How does a small helical protein grip a surface where greasy side chains sit among polar and charged ones? The target here, a PIN domain nuclease from a toxin-antitoxin system of Prosthecobacter debontii, offers isoleucine, proline and phenylalanine alongside glutamine, aspartate and arginine. A binder has to match that mixture in both shape and chemistry.

Target sequence: MNLLLDTQIFIWADQDKGKLSAAVQSAMEDRSNLLFISTASICEMQIKVQLGKLSIRKPLADLIEEYVSRDVLRVVPVYPEHTYALQQLPPLHRDPFDRLIVATALVEHSTILSVDEFVKQYAVPVIG

The starting design is an 88-residue minibinder: MSLKEKMREYYEALEEEDDERVDELIEEIAEADREEIQEALLEAAYEYDEEGKMEAMGTTLYFLVGIFQGEDIAELMRRYAEEFRRRQ

Computed backbone of the complex, before any changes:
Amino acid sequence: MNLLLDTQIFIWADQDKGKLSAAVQSAMEDRSNLLFISTASICEMQIKVQLGKLSIRKPLADLIEEYVSRDVLRVVPVYPEHTYALQQLPPLHRDPFDRLIVATALVEHSTILSVDEFVKQYAVPVIG
Amino acid sequence: MSLKEKMREYYEALEEEDDERVDELIEEIAEADREEIQEALLEAAYEYDEEGKMEAMGTTLYFLVGIFQGEDIAELMRRYAEEFRRRQ
């Protein structure tokens, strides 16, 4: 499966794996699965670090490169078609980044790793 | 005018087909510091989402992430303006 991590799942996977459910941990450990993160999530994390609302163990670019260089994680850029899909989503949620992540998963045919109850309400596969 | 207000006027100028004003606003916004532009686009995207302005919200978020990905804000805004005109 292609698995798209939401922002919170990535943060927990790096800093507090005990918060990940058994289902999420099993999905991430299954070598037949490919793990992805959107540049939307990376952008969101950088903003939170700049505002003092997120603490990470090293500069975000270096942190992401650590996972990418080990072939553990792949980065999906935001493309125009992701924003076209986002515009058509029902207004279930007032979080532009989460809605962009859902739209990305729909376009890329990915399953989202997330615990967010609003994300689970969209017509997209979710493991959380 | 704040950058956030200039972004709103950019969308209004597009709707009014005021190409000269669109070009002026692109140049004014591009003169600002990258961090100022990012903060303004973030605030605007959340406001448009709350107002139910889905195309403005999605486009503004695309610009914000595009700058983060290393794209030039003026180029992004000009490209959107050209696409917008073709749809009219």

All structures here are computed, and every verdict rests on a prediction about the interface, with no affinity measured. Initially, binder helices 3 and 4 provide the main contacts. Each round makes its replacements in the best design so far and is compared with it.

## Round 1: L61→D and E83→V

Is this variant predicted to be better, worse or tied? Far worse. Binder L61, in helix 4, normally nestles against target P96, F97 and L100, while binder E83, in helix 5, only grazes target Y84. The variant cannot be placed reliably on the target. Burying aspartate's charge in a nonpolar patch is a likely cause, though the replacements are not tested separately.

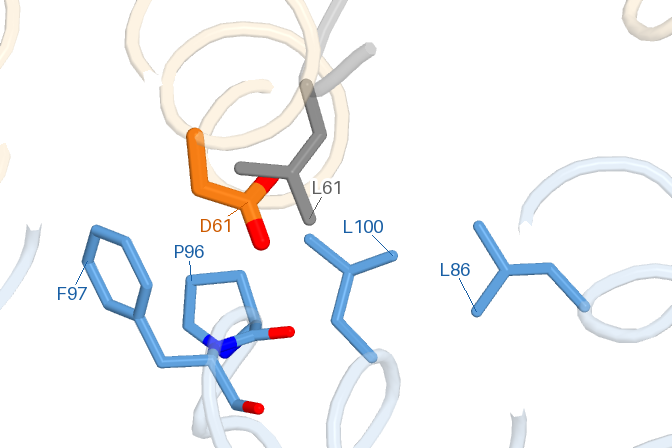
L61→D near target L86, P96, F97 and L100, with the old side chain gray, the new one orange and target residues blue. Each close-up shows one of several predicted models, with close polar atoms joined by dashes; some don't hold up in repeat predictions, and the text doesn't count them.

## Round 2: Y46→S and F68→N

Is it true that this pair would boost predicted affinity? No, it goes down. In binder helix 3, Y46 rests on target P96, which serine hardly reaches. In helix 4, F68 covers target I42, C43 and Q46, whereas asparagine keeps only C43. Trading aromatic rings for small polar groups probably leaves too much surface uncovered, but either replacement could be responsible.

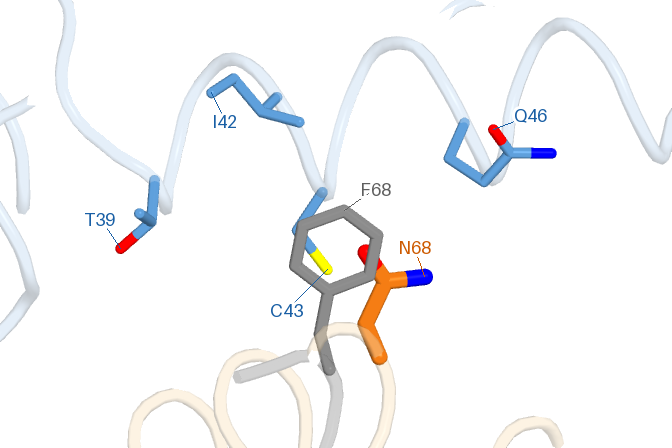
F68→N near target T39, I42, C43 and Q46.

## Round 3: E83→S

Would this variant be expected to bind less well? No, better. At binder position 83, glutamate and serine both merely brush target Y84. Elsewhere, binder F68 shifts from target I42 to I47, and binder Q69 loses hydrogen bonds to target T39 and the V78 backbone. These contacts do not explain the gain. E83→S is carried forward.

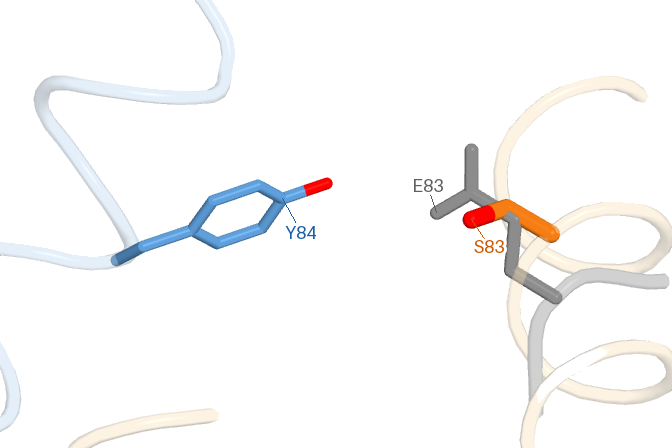
E83→S near target Y84.

## Round 4: Q38→M

Is the binder predicted to bind better with Q38→M? No, worse. Binder Q38, in helix 3, skims target Q50, and methionine skims target C43 instead. Binder F68 also slips from target I47 back to I42. The greasier side chain finds no substantial contact, though the reason for the decline is unclear.

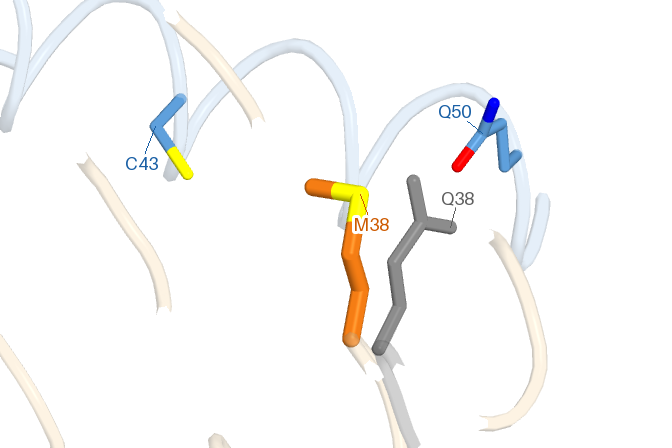
Q38→M near target C43 and Q50.

## Round 5: M54→L

Where does M54→L land in the prediction: better, worse or tied? Worse. Binder M54, in helix 4, lies against target Q87 and R99. Leucine makes only glancing contact with these and with L89. Both side chains are nonpolar, so the likely difference is reach: leucine is shorter and branches before spanning the gap.

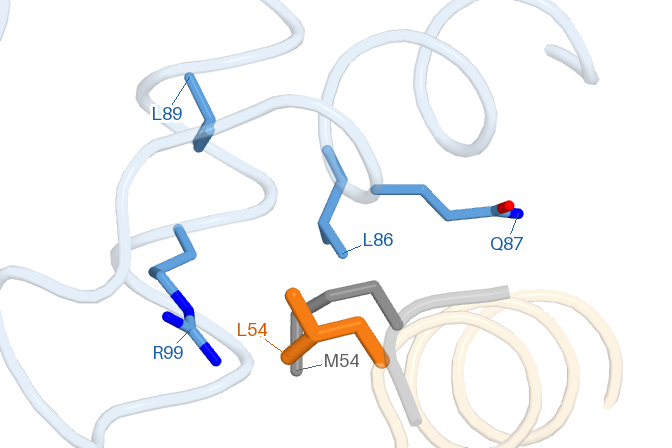
M54→L near target L86, Q87, L89 and R99.

## Round 6: L42→N and L61→W

True or false: would these replacements raise predicted affinity? False; it falls sharply. Binder L42, in helix 3, contacts target I47 and F97, and binder L61 meets F97 as well. The variant has no trustworthy modelled position. Asparagine brings polarity to this greasy area and tryptophan brings bulk, and this round cannot separate their effects.

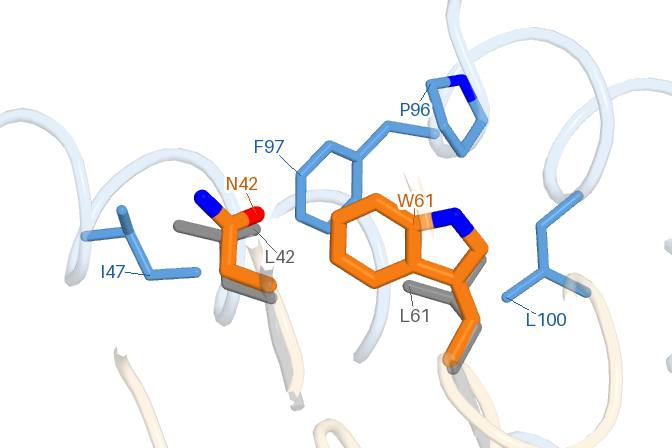
L61→W and L42→N near target I47, P96, F97 and L100.

## Round 7: A45→I and E50→Y

Would this pair weaken predicted binding? Yes, it would. In binder helix 3, isoleucine at 45 presses on target P96, which alanine scarcely meets. At 50, glutamate and tyrosine both just graze target R94. Binder D49 loses its hydrogen bond to the target D95 backbone, although binder Q69 regains its own. Removing a negative charge near arginine may outweigh the added packing, but neither replacement is isolated.

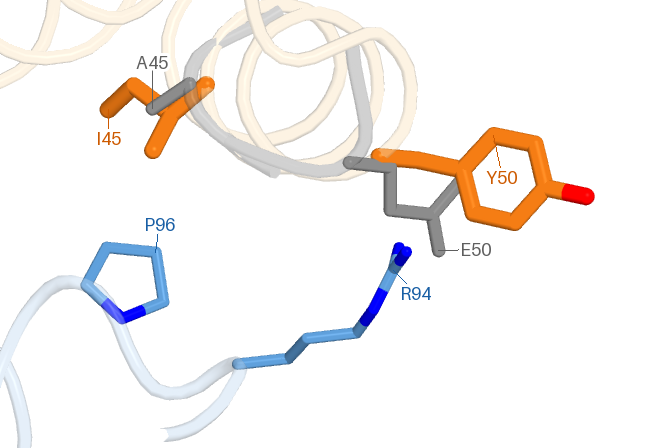
E50→Y and A45→I near target R94 and P96.

## Round 8: V65→T

Does V65→T improve modelled binding? No, it is far worse. Binder V65, in helix 4, fits among target T39, A40, C43 and V78. Threonine keeps C43 and V78 but loses T39 and A40. It is almost the same shape as valine, with a hydroxyl in place of a methyl, so the result suggests that this pocket tolerates polarity poorly.

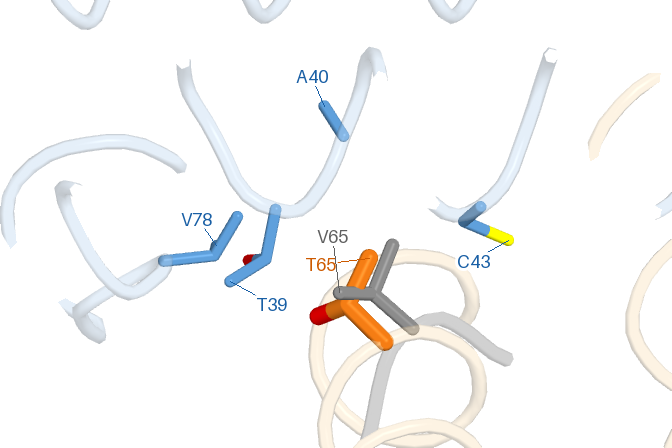
V65→T near target T39, A40, C43 and V78.

## Round 9: L61→K

Better, worse or level: what is predicted for L61→K? Far worse. The binder's lysine still lies along target P96 and L100 and adds a hydrogen bond to the P96 backbone, but it gives up leucine's contact with F97. Neighboring contacts rearrange too. That hydrogen bond probably cannot repay the cost of drawing a charged group out of water.

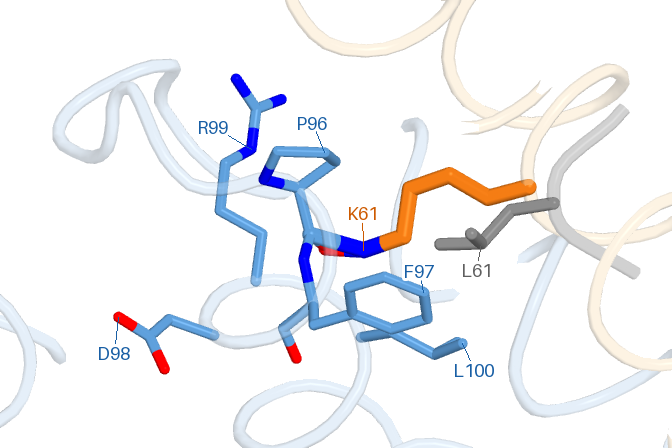
L61→K near target P96, F97, D98, R99 and L100.

## Round 10: L61→W

Is it true that L61→W alone would increase predicted affinity? No, it drops steeply. Where binder L61 fits against target P96, F97 and L100, tryptophan leaves no dependable model of the complex. Its large rings are mostly nonpolar, so size appears to matter as well as polarity. This replacement is enough to account for round 6, leaving the effect of L42→N unknown.

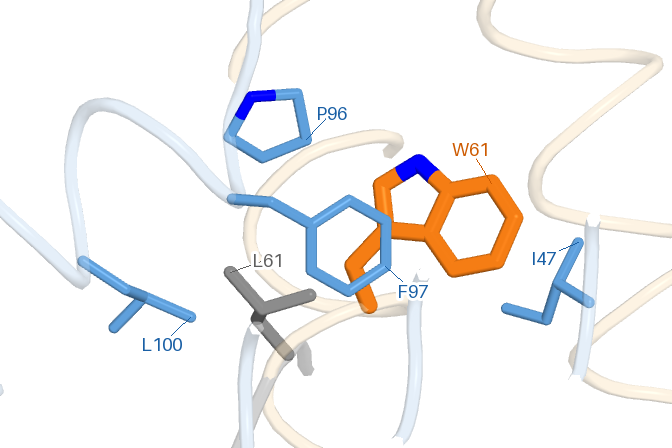
L61→W near target I47, P96, F97 and L100.

## Round 11: M54→F and E55→I

Would this variant bind less well in the prediction? No, better. In binder helix 4, phenylalanine at 54 keeps target R99 and exchanges Q87 for P91. Isoleucine at 55 keeps glutamate's contact with target Q87 and adds Y84. Binder Y80, in helix 5, now settles against target P80 and Y84 and hydrogen-bonds to T83, while binder Y62 loses T83.

A ring may supply the reach that leucine lacks at 54, and isoleucine plausibly suits the target's tyrosine ring. Neither earns the credit alone, and both are carried forward.

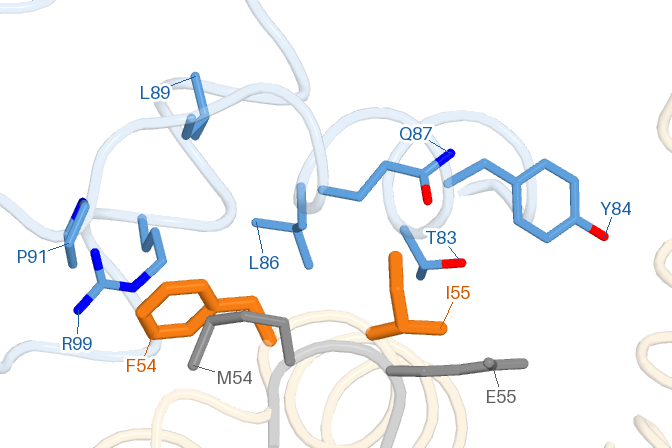
M54→F and E55→I near target Y84, Q87, P91 and R99.

## Round 12: V65→I and F68→M

Is binding expected to be better with this pair? No, about the same. The binder's isoleucine meets target T39, A40, C43 and V78, just as valine does. Its methionine covers target C43, Q46 and I47, just as phenylalanine does. Unlike the earlier threonine and asparagine, these replacements stay nonpolar, which may be why they are tolerated. The best design so far keeps V65 and F68.

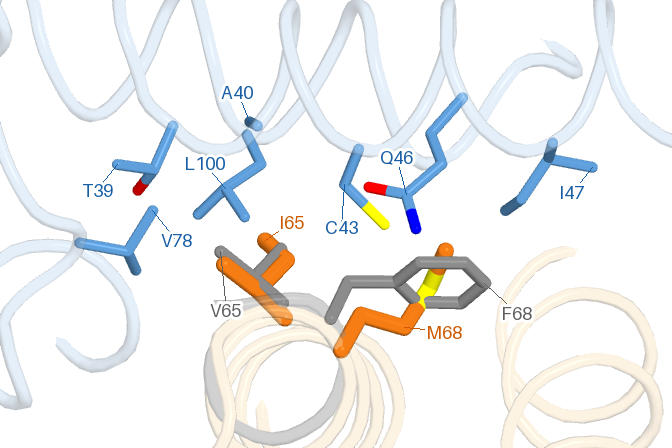
V65→I and F68→M near target T39, A40, C43, Q46, I47 and V78.

## Round 13: D49→L and F84→Y

Does the prediction call this variant better, worse or a tie? Far worse. Binder D49, in helix 3, forms a salt bridge with target R99 and a hydrogen bond to the D95 backbone. Leucine stays against the target's loop but can make neither. In binder helix 5, F84→Y loses a backbone hydrogen bond to target Y84. The broken charge pair is a plausible main cause, though both replacements may contribute.

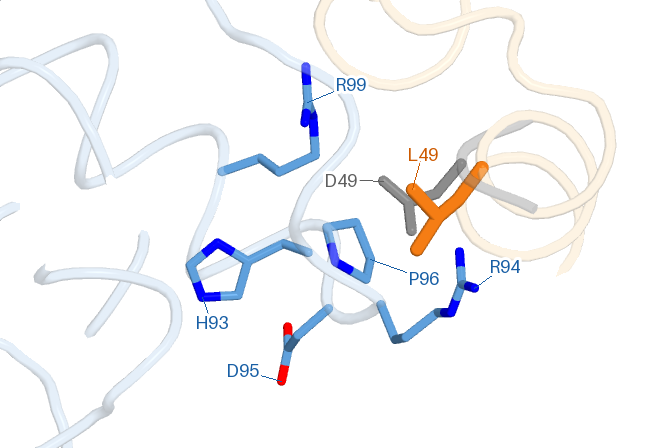
D49→L near target H93, R94, D95, P96 and R99.

## Round 14: M77→F

True or false: would M77→F strengthen predicted binding? False; it weakens. Neither side chain at this position in binder helix 5 makes lasting contact with the target, yet binder I55 loses target Y84. The rigid ring may disturb packing between the binder's own helices, an indirect effect that the contacts cannot confirm.

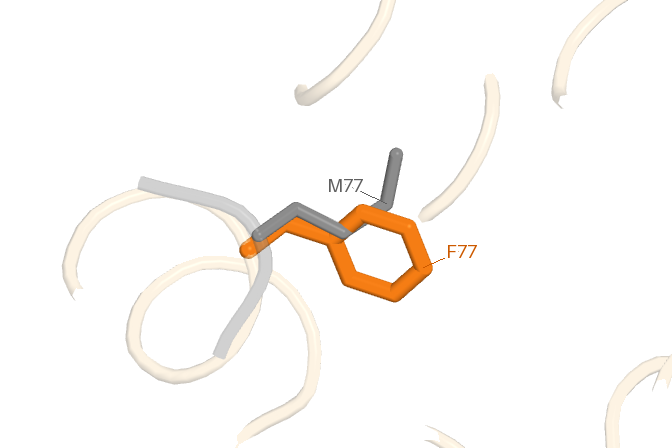
M77→F, with no target residue close enough to be drawn.

## Round 15: S83→I

Would the S83→I variant be predicted to bind less well? Yes, less well. In the best design so far, binder S83 now sits against target P80 and hydrogen-bonds to Y84 through both side chain and backbone. Isoleucine loses those bonds and only brushes these residues. Binder Y80 also loses target P80 and its hydrogen bond to T83. A small polar group seems to fit this edge better than a branched, greasy one.

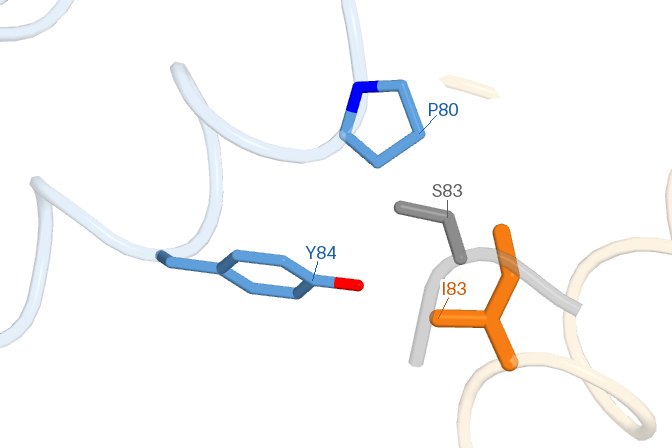
S83→I near target P80 and Y84.

## Round 16: A44→L and F68→M

Do these replacements give better predicted binding? No, about the same. Binder position 44, in helix 3, has no consistent target contact as alanine or leucine. Methionine at 68 again preserves the contacts with target C43, Q46 and I47. As in round 12, binder D49 loses its hydrogen bond to the target D95 backbone without an evident penalty, so that bond alone seems dispensable. Neither replacement is kept.

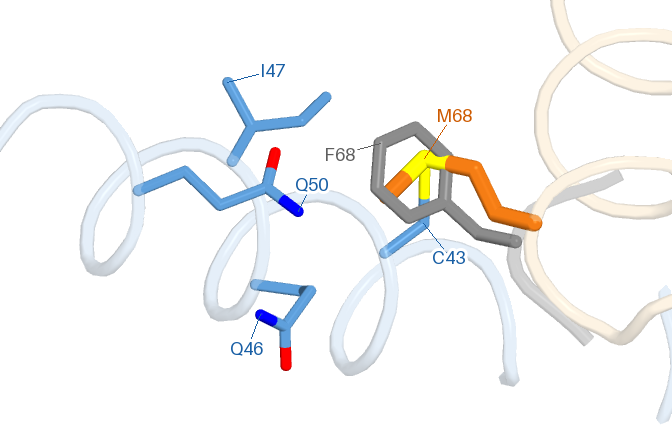
F68→M near target C43, Q46, I47 and Q50.

## Round 17: L42→F and L61→G

Is this variant expected to come out ahead, behind or level? Far behind. The binder's leucines together cover target I47, P96, F97 and L100, and without them no credible bound arrangement emerges. Glycine would leave a hollow and tends to loosen a helix, while phenylalanine could crowd its neighbors. Their separate effects are unknown.

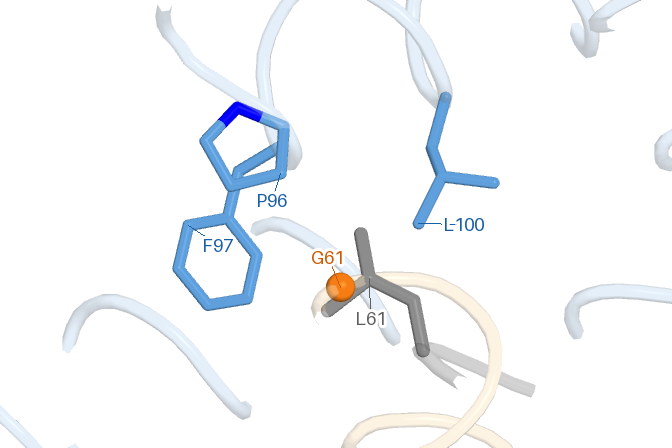
L61→G near target P96, F97 and L100.

## What this target wants

The best design overall comes from round 11 and carries E83→S, M54→F and E55→I. Its interface is modelled with confidence, and it is predicted to bind far better than the starting design.

Final sequence: MSLKEKMREYYEALEEEDDERVDELIEEIAEADREEIQEALLEAAYEYDEEGKFIAMGTTLYFLVGIFQGEDIAELMRRYAESFRRRQ

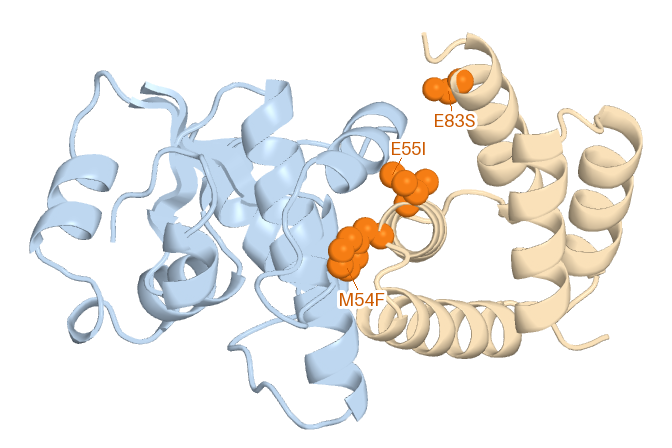
The whole final complex, with the target pale blue, the binder pale orange and side chains that differ from the start as orange spheres.

The predictions favor a closely fitted nonpolar center along binder helix 4. Leucine suits position 61, against target P96, F97 and L100, and every variant that replaces it fares far worse. Position 65 favors valine, with isoleucine tolerated alongside F68→M. Position 68 accepts phenylalanine or methionine over target C43, Q46 and I47. Binder L42 and Y46 extend this surface, although neither is tested alone.

Around that center, the predictions favor binder F54 and I55 as a pair, reaching target P91, R99, Y84 and Q87. They support keeping negative charges at binder 49 and 50, which in the final model form salt bridges with target R99 and R94 respectively, though that evidence comes from paired replacements. In binder helix 5, small polar S83 and aromatic Y80 meet the target's edge around P80, T83 and Y84.

The predictions argue against charge or great bulk at binder 61, a hydroxyl at 65 and leucine at 54. They also discourage adding greasy side chains at 38, 77 or 83, where the replacements find no firm contact with the target.